A methionine sits in the middle of a hydrophobic patch on our target, a bacterial transcriptional regulator of the ArsR family. Our 64-residue minibinder approaches that methionine with both its first and third helices.

Here is the target: MNQAHAAEVFRALSVPNRMHILMLLKAKGPLPVKTIAETLELTSPAVSQHLKVLRQAGLVQAERQGYFVPYAVDDHALSDCCGMLVHMCAHPGHHGKTSECACKTEAERLFHRRERLLSELHRIETELEAFREQGE

And here is the starting binder: SSDIEIVLKFSKWLLIKNYGFSEEEADKFLAELEKQYDEGKPKNSEELMAAFFKLLREEYEKRQ

Co-folded model of the target and the binder:
């Protein structure tokens, strides 16, 4: 992903109604335009316009099911885009390879996932310690 | 219903879902973004998201 695409992704993410659409689709998707519009109290043309911007940025995809065309979040693309916005903007001149950006993003996702799981493990161990003190 | 509330909700969602923050860690992290908004520095959703990614980049740099 190059700098022009990263800027496009950033601008696609930075509009409140598109933030709502992404969160809704991640929680409930895939959903067609009409359902998104009804849920968010937007017009169908407005939702279609937002989905066009999100699709062009690579953040959603249309999943045709005959007559209906529901939209879903591309989880890999969202994670890759967010990682790129964090890291490639810091050192764009040193990292001209888009495939390495994807690898760095994956490693960083794994790092933060590991930290979360360790925190949950610590919480669970604290709860078990409390049971041992009660169960003498 | 304000744009700041939506941006903070979306930012927290990203921190938890994409970056592995606990809810408490996300709230603590976002307190600085809220402070910047209260000081009048970022004035719209785009500036708030730019501030969010700048703060997140700084957090990664501390852990390197």

Every structure and binding effect we discuss is predicted by computer, and none has been measured at the bench.

The methionine is target Met19, and the binder meets it with Ile6, Val7 and Phe10 from helix 1 and Met49 from helix 3. Helix 1 continues past target Met23 and Lys26, while helix 3 runs toward target Leu85 and Val86. Each round mutates the best binder so far, which we call the reference, and only an improvement replaces it.

Round 1 pairs E46Y with F53K, and predicted affinity falls sharply. In the reference, binder Glu46 rests against target Phe10 and Ser14, and binder Phe53 against target Phe10, Leu85 and Val86. The mutant has no reliable bound structure. A charge among those greasy residues is a likely cause, though we cannot separate the two mutations.

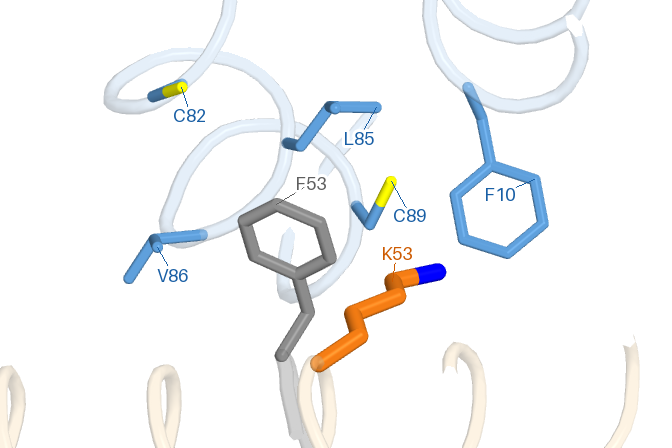
F53K is overlaid on the reference pose near target Phe10, Leu85 and Val86, with the old side chain gray, the new one orange and the target's residues blue. Here and below, any dashes link polar atoms that lie close in one sampled model; the text goes by what most predictions agree on, which may be fewer bonds.

In round 2, L56V, R57K and Y60E come out far behind in the prediction. Binder Leu56 and Tyr60 normally cover target Val86, while Arg57 lies against target Ala90. The mutant cannot be placed with confidence, perhaps because the target's valine loses its hydrophobic cover.

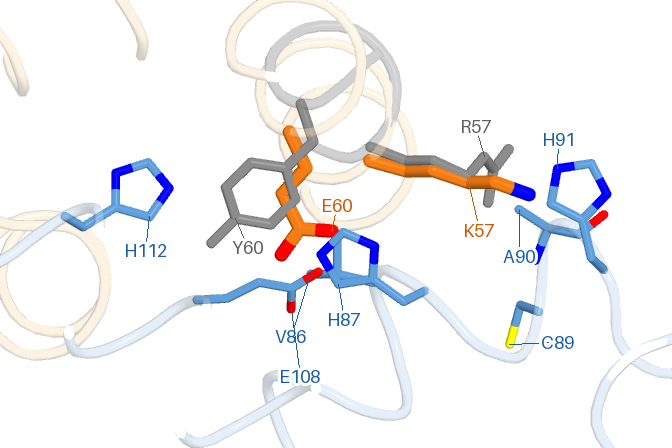
Y60E and R57K are superimposed on the reference pose, beside target Val86 and Ala90.

Round 3 tries L56A alone, which badly underperforms in silico. No convincing complex emerges. Alanine is probably too short to reach target Val86 as leucine does, though the leucine may also support the binder's own fold.

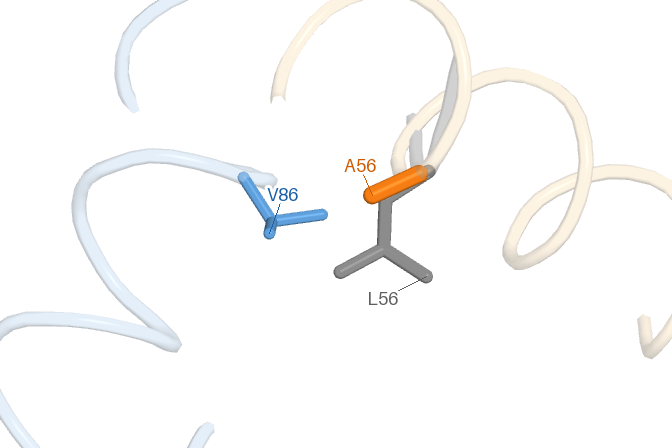
L56A appears on the reference pose with target Val86.

With Y60R, in round 4, the binder is predicted to bind much more weakly. The ring that lies on target Val86 gives way to a flexible, charged chain, and the binding mode becomes uncertain. Binder Leu56 and Tyr60 have now each proved sensitive on their own.

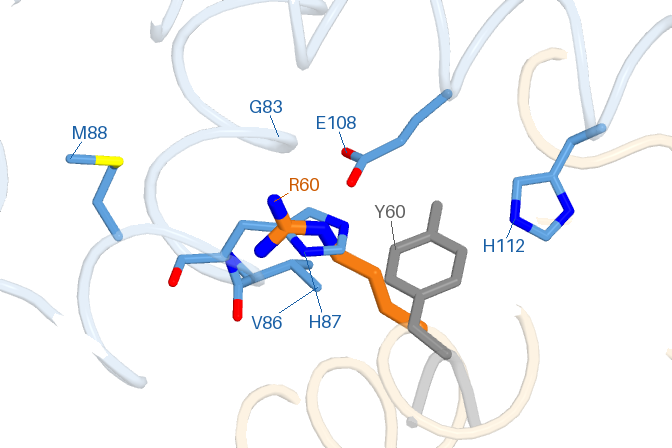
Y60R is laid onto the reference pose near target Val86, His87 and Glu108.

Round 5 combines F53Y and R57K, and is far inferior by the score. These look like gentle mutations, yet no dependable pose results. The added hydroxyl may be unwelcome beside target Leu85 and Val86, or lysine may replace arginine poorly at target Ala90.

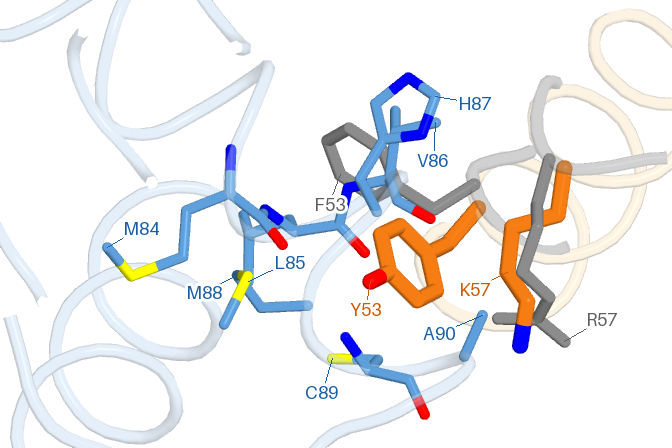
F53Y and R57K are overlaid on the reference pose, with target Leu85, Val86 and Ala90.

Round 6 brings K17D, and predicted affinity rises. Binder Lys17, on helix 1, has no lasting partner, whereas aspartate grazes target Lys26 and Arg116. A negative charge plausibly suits these positive neighbors. The binder also shifts: its Ile16 backbone gains a hydrogen bond to target Arg116, and its Leu14 leaves target Cys82. This becomes our reference.

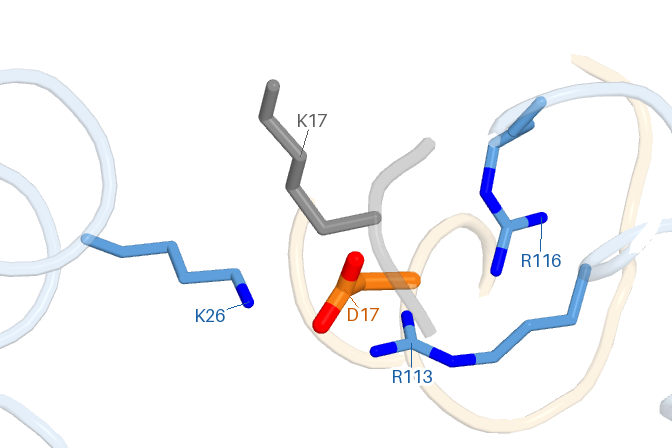
K17D is shown with target Lys26, Arg113 and Arg116.

In round 7, Y19L leaves predicted affinity about level. Binder Tyr19, in the loop after helix 1, contacts target Cys82 and Val86 and hydrogen bonds to the cysteine's backbone. Leucine keeps just the packing on Cys82, and the bond from binder Ile16 disappears too. Neither hydrogen bond seems essential.

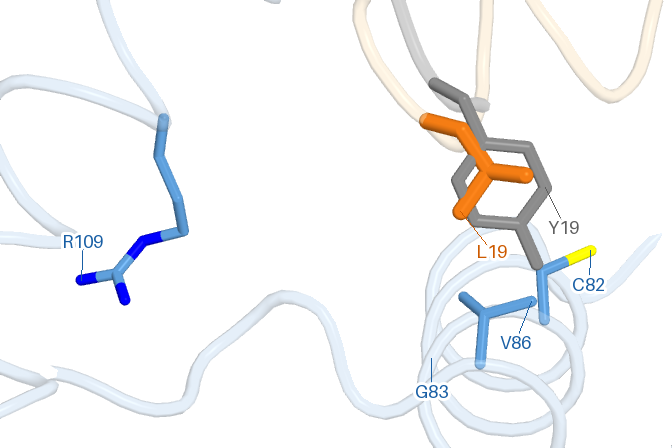
Y19L appears beside target Cys82 and Val86.

Round 8 introduces W13Y, N18S and Q64V, and comes out behind in the prediction. On helix 1, Tyr13 retains target Met23 and Lys26 but loses tryptophan's reach to Leu22 and Leu78. Binder Ser18 only brushes target Leu78 and Ser79, where asparagine sits against the leucine, and position 64 stays unengaged. Thinner packing around Leu78 may be the cost, even though binder Leu14 regains target Cys82.

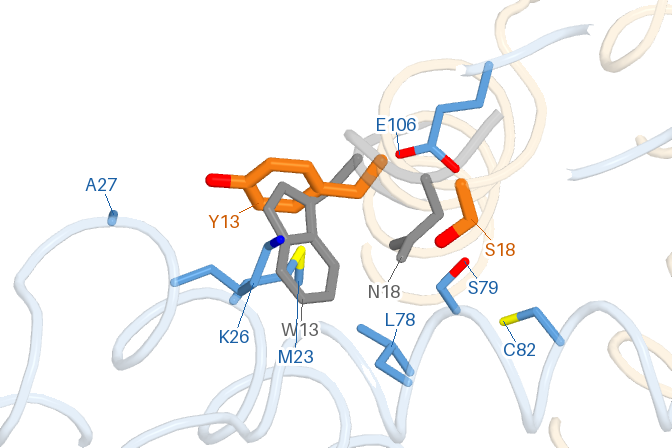
W13Y and N18S are drawn with target Met23, Lys26, Leu78 and Ser79.

For round 9 we have D3A, F10Y and R63A, and predicted affinity falls steeply. In the reference, binder Asp3 touches target Pro16, binder Phe10 nestles among target Leu13, Met19, Leu22 and Met23, and binder Arg63 forms a salt bridge with target Glu108. Burying a hydroxyl in that oily pocket is a reasonable suspect, but we have no trustworthy mutant complex to inspect.

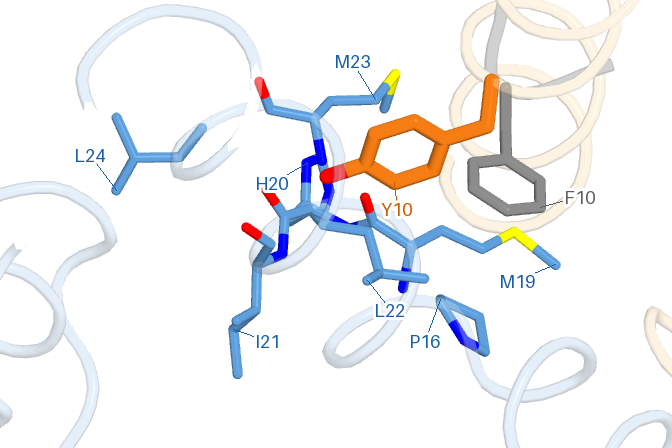
F10Y is set on the reference pose among target Met19, Leu22 and Met23.

Round 10, with N18H, Y19L and R63K, roughly ties the reference in silico. Binder His18 keeps target Leu78, adds Asp75 and hydrogen bonds to Ser79, while binder Leu14 picks up target Leu78 and Cys82. Meanwhile the binder's Tyr19 hydrogen bond and Arg63 salt bridge vanish. Gains and losses may cancel, and that salt bridge looks dispensable.

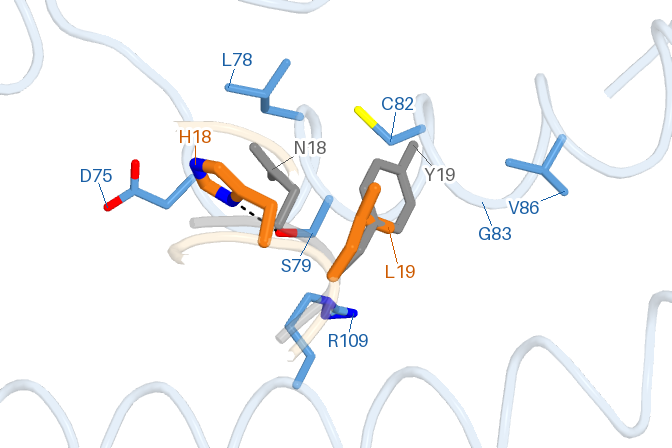
N18H and Y19L are shown near target Asp75, Leu78, Ser79 and Cys82.

In round 11, F10W, D17L and Y60Q underperform severely in silico. With no credible pose, we can only infer why. Tryptophan may crowd the pocket at target Met19, leucine removes the charge near target Lys26, and glutamine takes the ring away from target Val86.

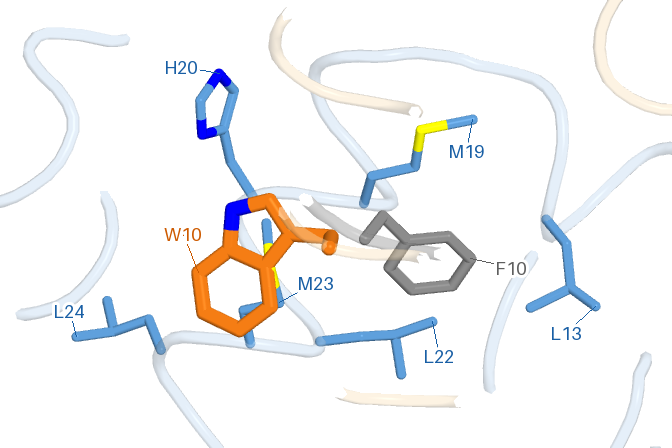
F10W is superimposed on the reference pose with target Leu13, Met19, Leu22 and Met23.

Round 12 makes the single mutation I6L, and the design is predicted to bind more weakly. Binder Ile6 spans target Pro16, Met19, His20 and Met23. Leucine lets go of both methionines, and the bond from binder Ile16 to target Arg116 is lost. Leucine and isoleucine are the same size, so branching appears to matter.

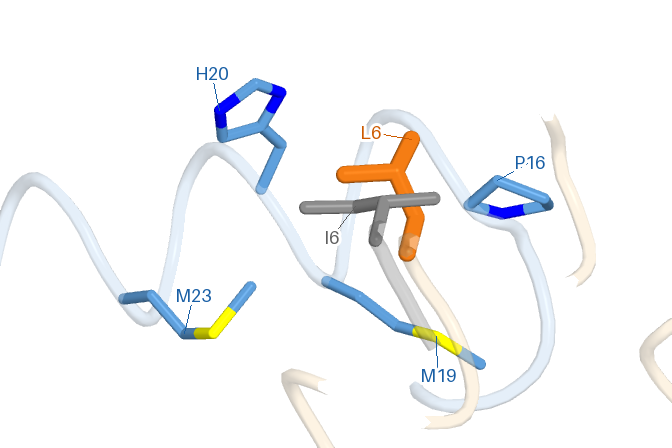
I6L is drawn with target Pro16, Met19, His20 and Met23.

With Y19E in round 13, predicted affinity hardly moves. Glutamate merely skims target Cys82, giving up tyrosine's hydrogen bond and its contact with target Val86, while binder Leu14 returns to the cysteine. This loop position seems to accept very different chemistries.

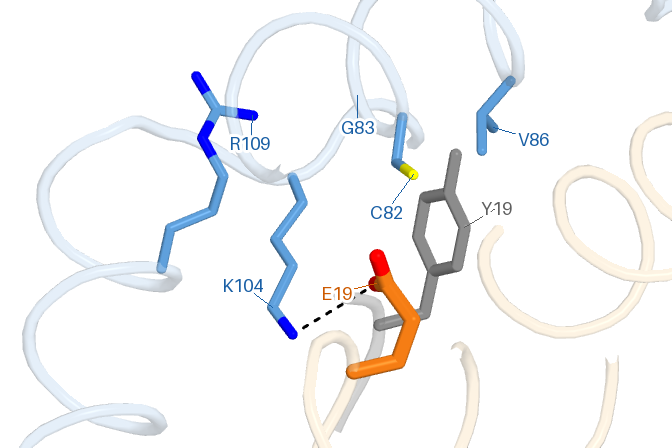
Y19E appears near target Cys82, Val86 and Arg109.

Round 14 combines S2R, W13M and Y19L, and comes out ahead in the prediction. Binder position 2 stays off the target. Binder Met13 holds target Met23 and Lys26, releasing Leu22 and Leu78, and binder Leu19 keeps target Cys82. Nearby, binder Leu14 settles onto target Leu78 and Cys82, and Asp17 onto target Lys26. A flexible methionine might let helix 1 seat better, but no variant isolates it. All three mutations enter the reference.

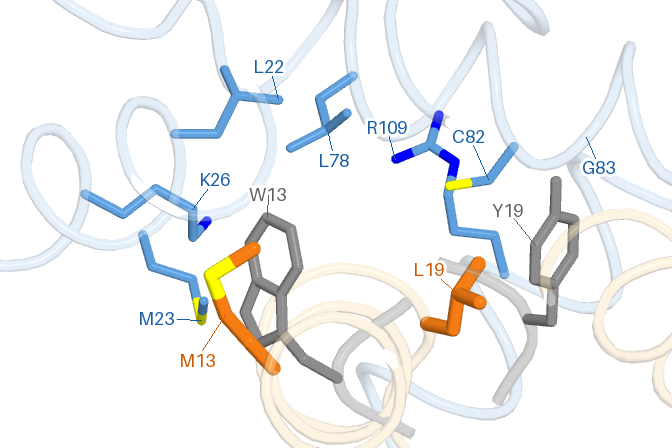
Y19L and W13M are shown with target Met23, Lys26, Leu78 and Cys82.

Round 15 tests K9Y, which is greatly inferior by the score. Binder Lys9 lies along target Met23, presumably using its hydrocarbon stem. A rigid ring may not fit there, but the mutant's placement is too uncertain for contacts to explain the drop.

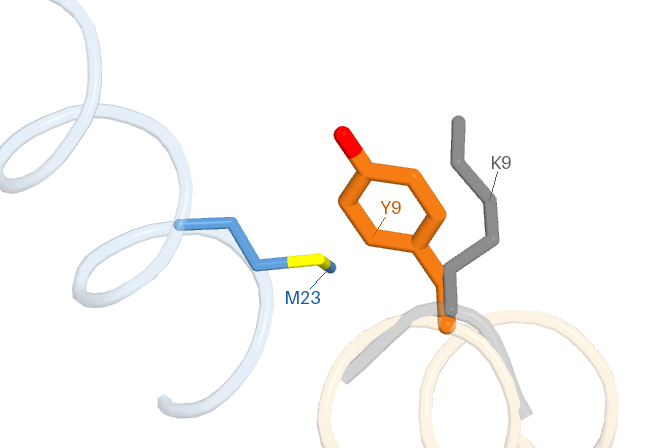
K9Y is overlaid on the reference pose beside target Met23.

In round 16, I6T, N18Y and S45F land far behind in the prediction. Binder Thr6 gains a hydrogen bond to target His20 but loses Pro16. Binder Asn18 by now hydrogen bonds to target Lys26, Asp75 and Ser79, and tyrosine drops the bonding to Ser79. On helix 3, Phe45 trades serine's bond to the target Ser14 backbone for broader packing. Binder Val7, Leu19 and Met49 also lose contacts, suggesting that the added bulk disturbs the overall fit.

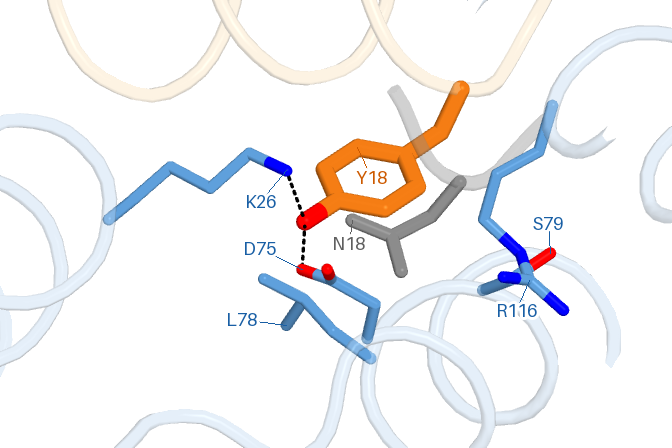
N18Y is drawn among target Lys26, Asp75, Leu78 and Ser79.

Round 17 pairs I16V with Q64K, and predicted affinity is essentially unchanged. Binder Ile16 and Gln64 make only glancing contact with target Arg116 and Glu108, respectively, and their replacements have no lasting partner. Losing these, along with the bond from binder Asn18 to target Asp75, seems to cost little.

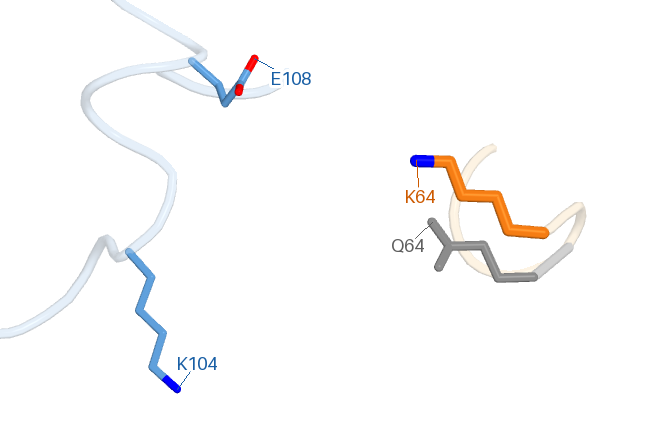
Q64K appears with target Lys104 and Glu108.

With I6V, F10I and Y60K in round 18, the design is predicted to bind far more weakly. In the reference, binder Ile6 and Phe10 share target Met19, and binder Tyr60 lies against target Val86 and His112. The mutant yields no reliable complex. Smaller side chains may underfill the patch around the methionine, and a charge at position 60 could be damaging by itself, as in round 4.

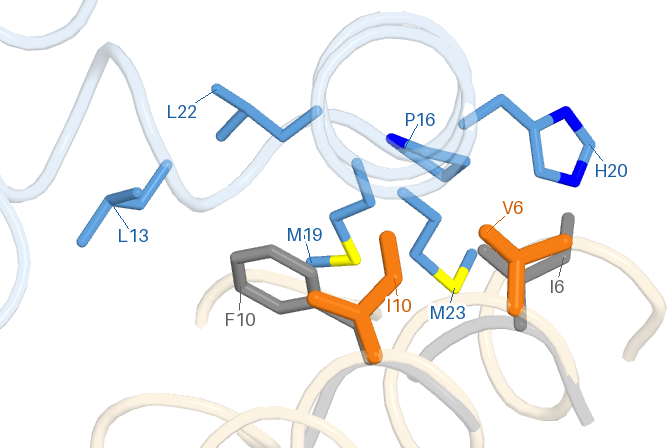
I6V and F10I are laid onto the reference pose with target Leu13, Pro16, Met19 and Met23.

Round 19 introduces K54M and R57A, and outperforms the reference in silico. Binder Lys54 has no stable partner, but methionine reaches target Cys89, Cys101 and Lys104. Binder Ala57 sits against target Cys89 and Ala90, where arginine touches Val86 and Ala90. Along helix 3, Glu46 and Phe53 leave target Phe10, Glu46 gains target Ala107, and binder Ala50 and Phe53 gain target Cys103. The two mutations together seem to extend the nonpolar interface, and we keep both.

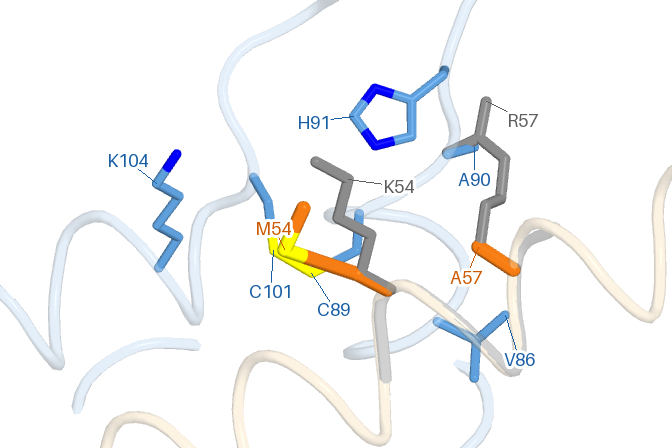
R57A and K54M are shown with target Cys89, Ala90, Cys101 and Lys104, with the previous binder laid onto the new pose.

That last design is our best overall. It carries S2R, W13M, K17D, Y19L, K54M and R57A, has a confidently modelled interface, and comes out far ahead of the starting binder in the prediction.

Here is its sequence: SRDIEIVLKFSKMLLIDNLGFSEEEADKFLAELEKQYDEGKPKNSEELMAAFFMLLAEEYEKRQ

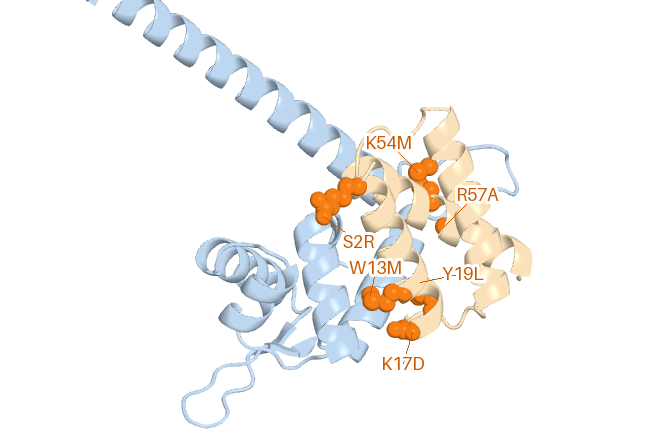
The whole final complex shows the target in pale blue and the binder in pale orange, with side chains that differ from the start as orange spheres.

So what does this target want from a binder? The predictions favor closely fitted nonpolar side chains on two patches. Around target Met19 and Met23, they favor isoleucine at binder position 6 and lysine over tyrosine at 9. Binder Phe10 also looks central, though it is only ever mutated alongside other positions. Around target Leu85 and Val86, they favor binder Leu56 and Tyr60, and probably Phe53. Methionine at 54, paired with alanine at 57, extends that surface toward target Cys89.

At the edges, the predictions favor aspartate over lysine at binder position 17, near target Lys26, and a hydrogen-bonding asparagine or histidine at 18. Methionine is accommodated at binder position 13, and position 19 is permissive. They disfavor shrinking or charging the side chains over target Val86, and probably adding hydroxyls to the buried rings. Within these patches, even a swap as mild as isoleucine to leucine can lower predicted affinity.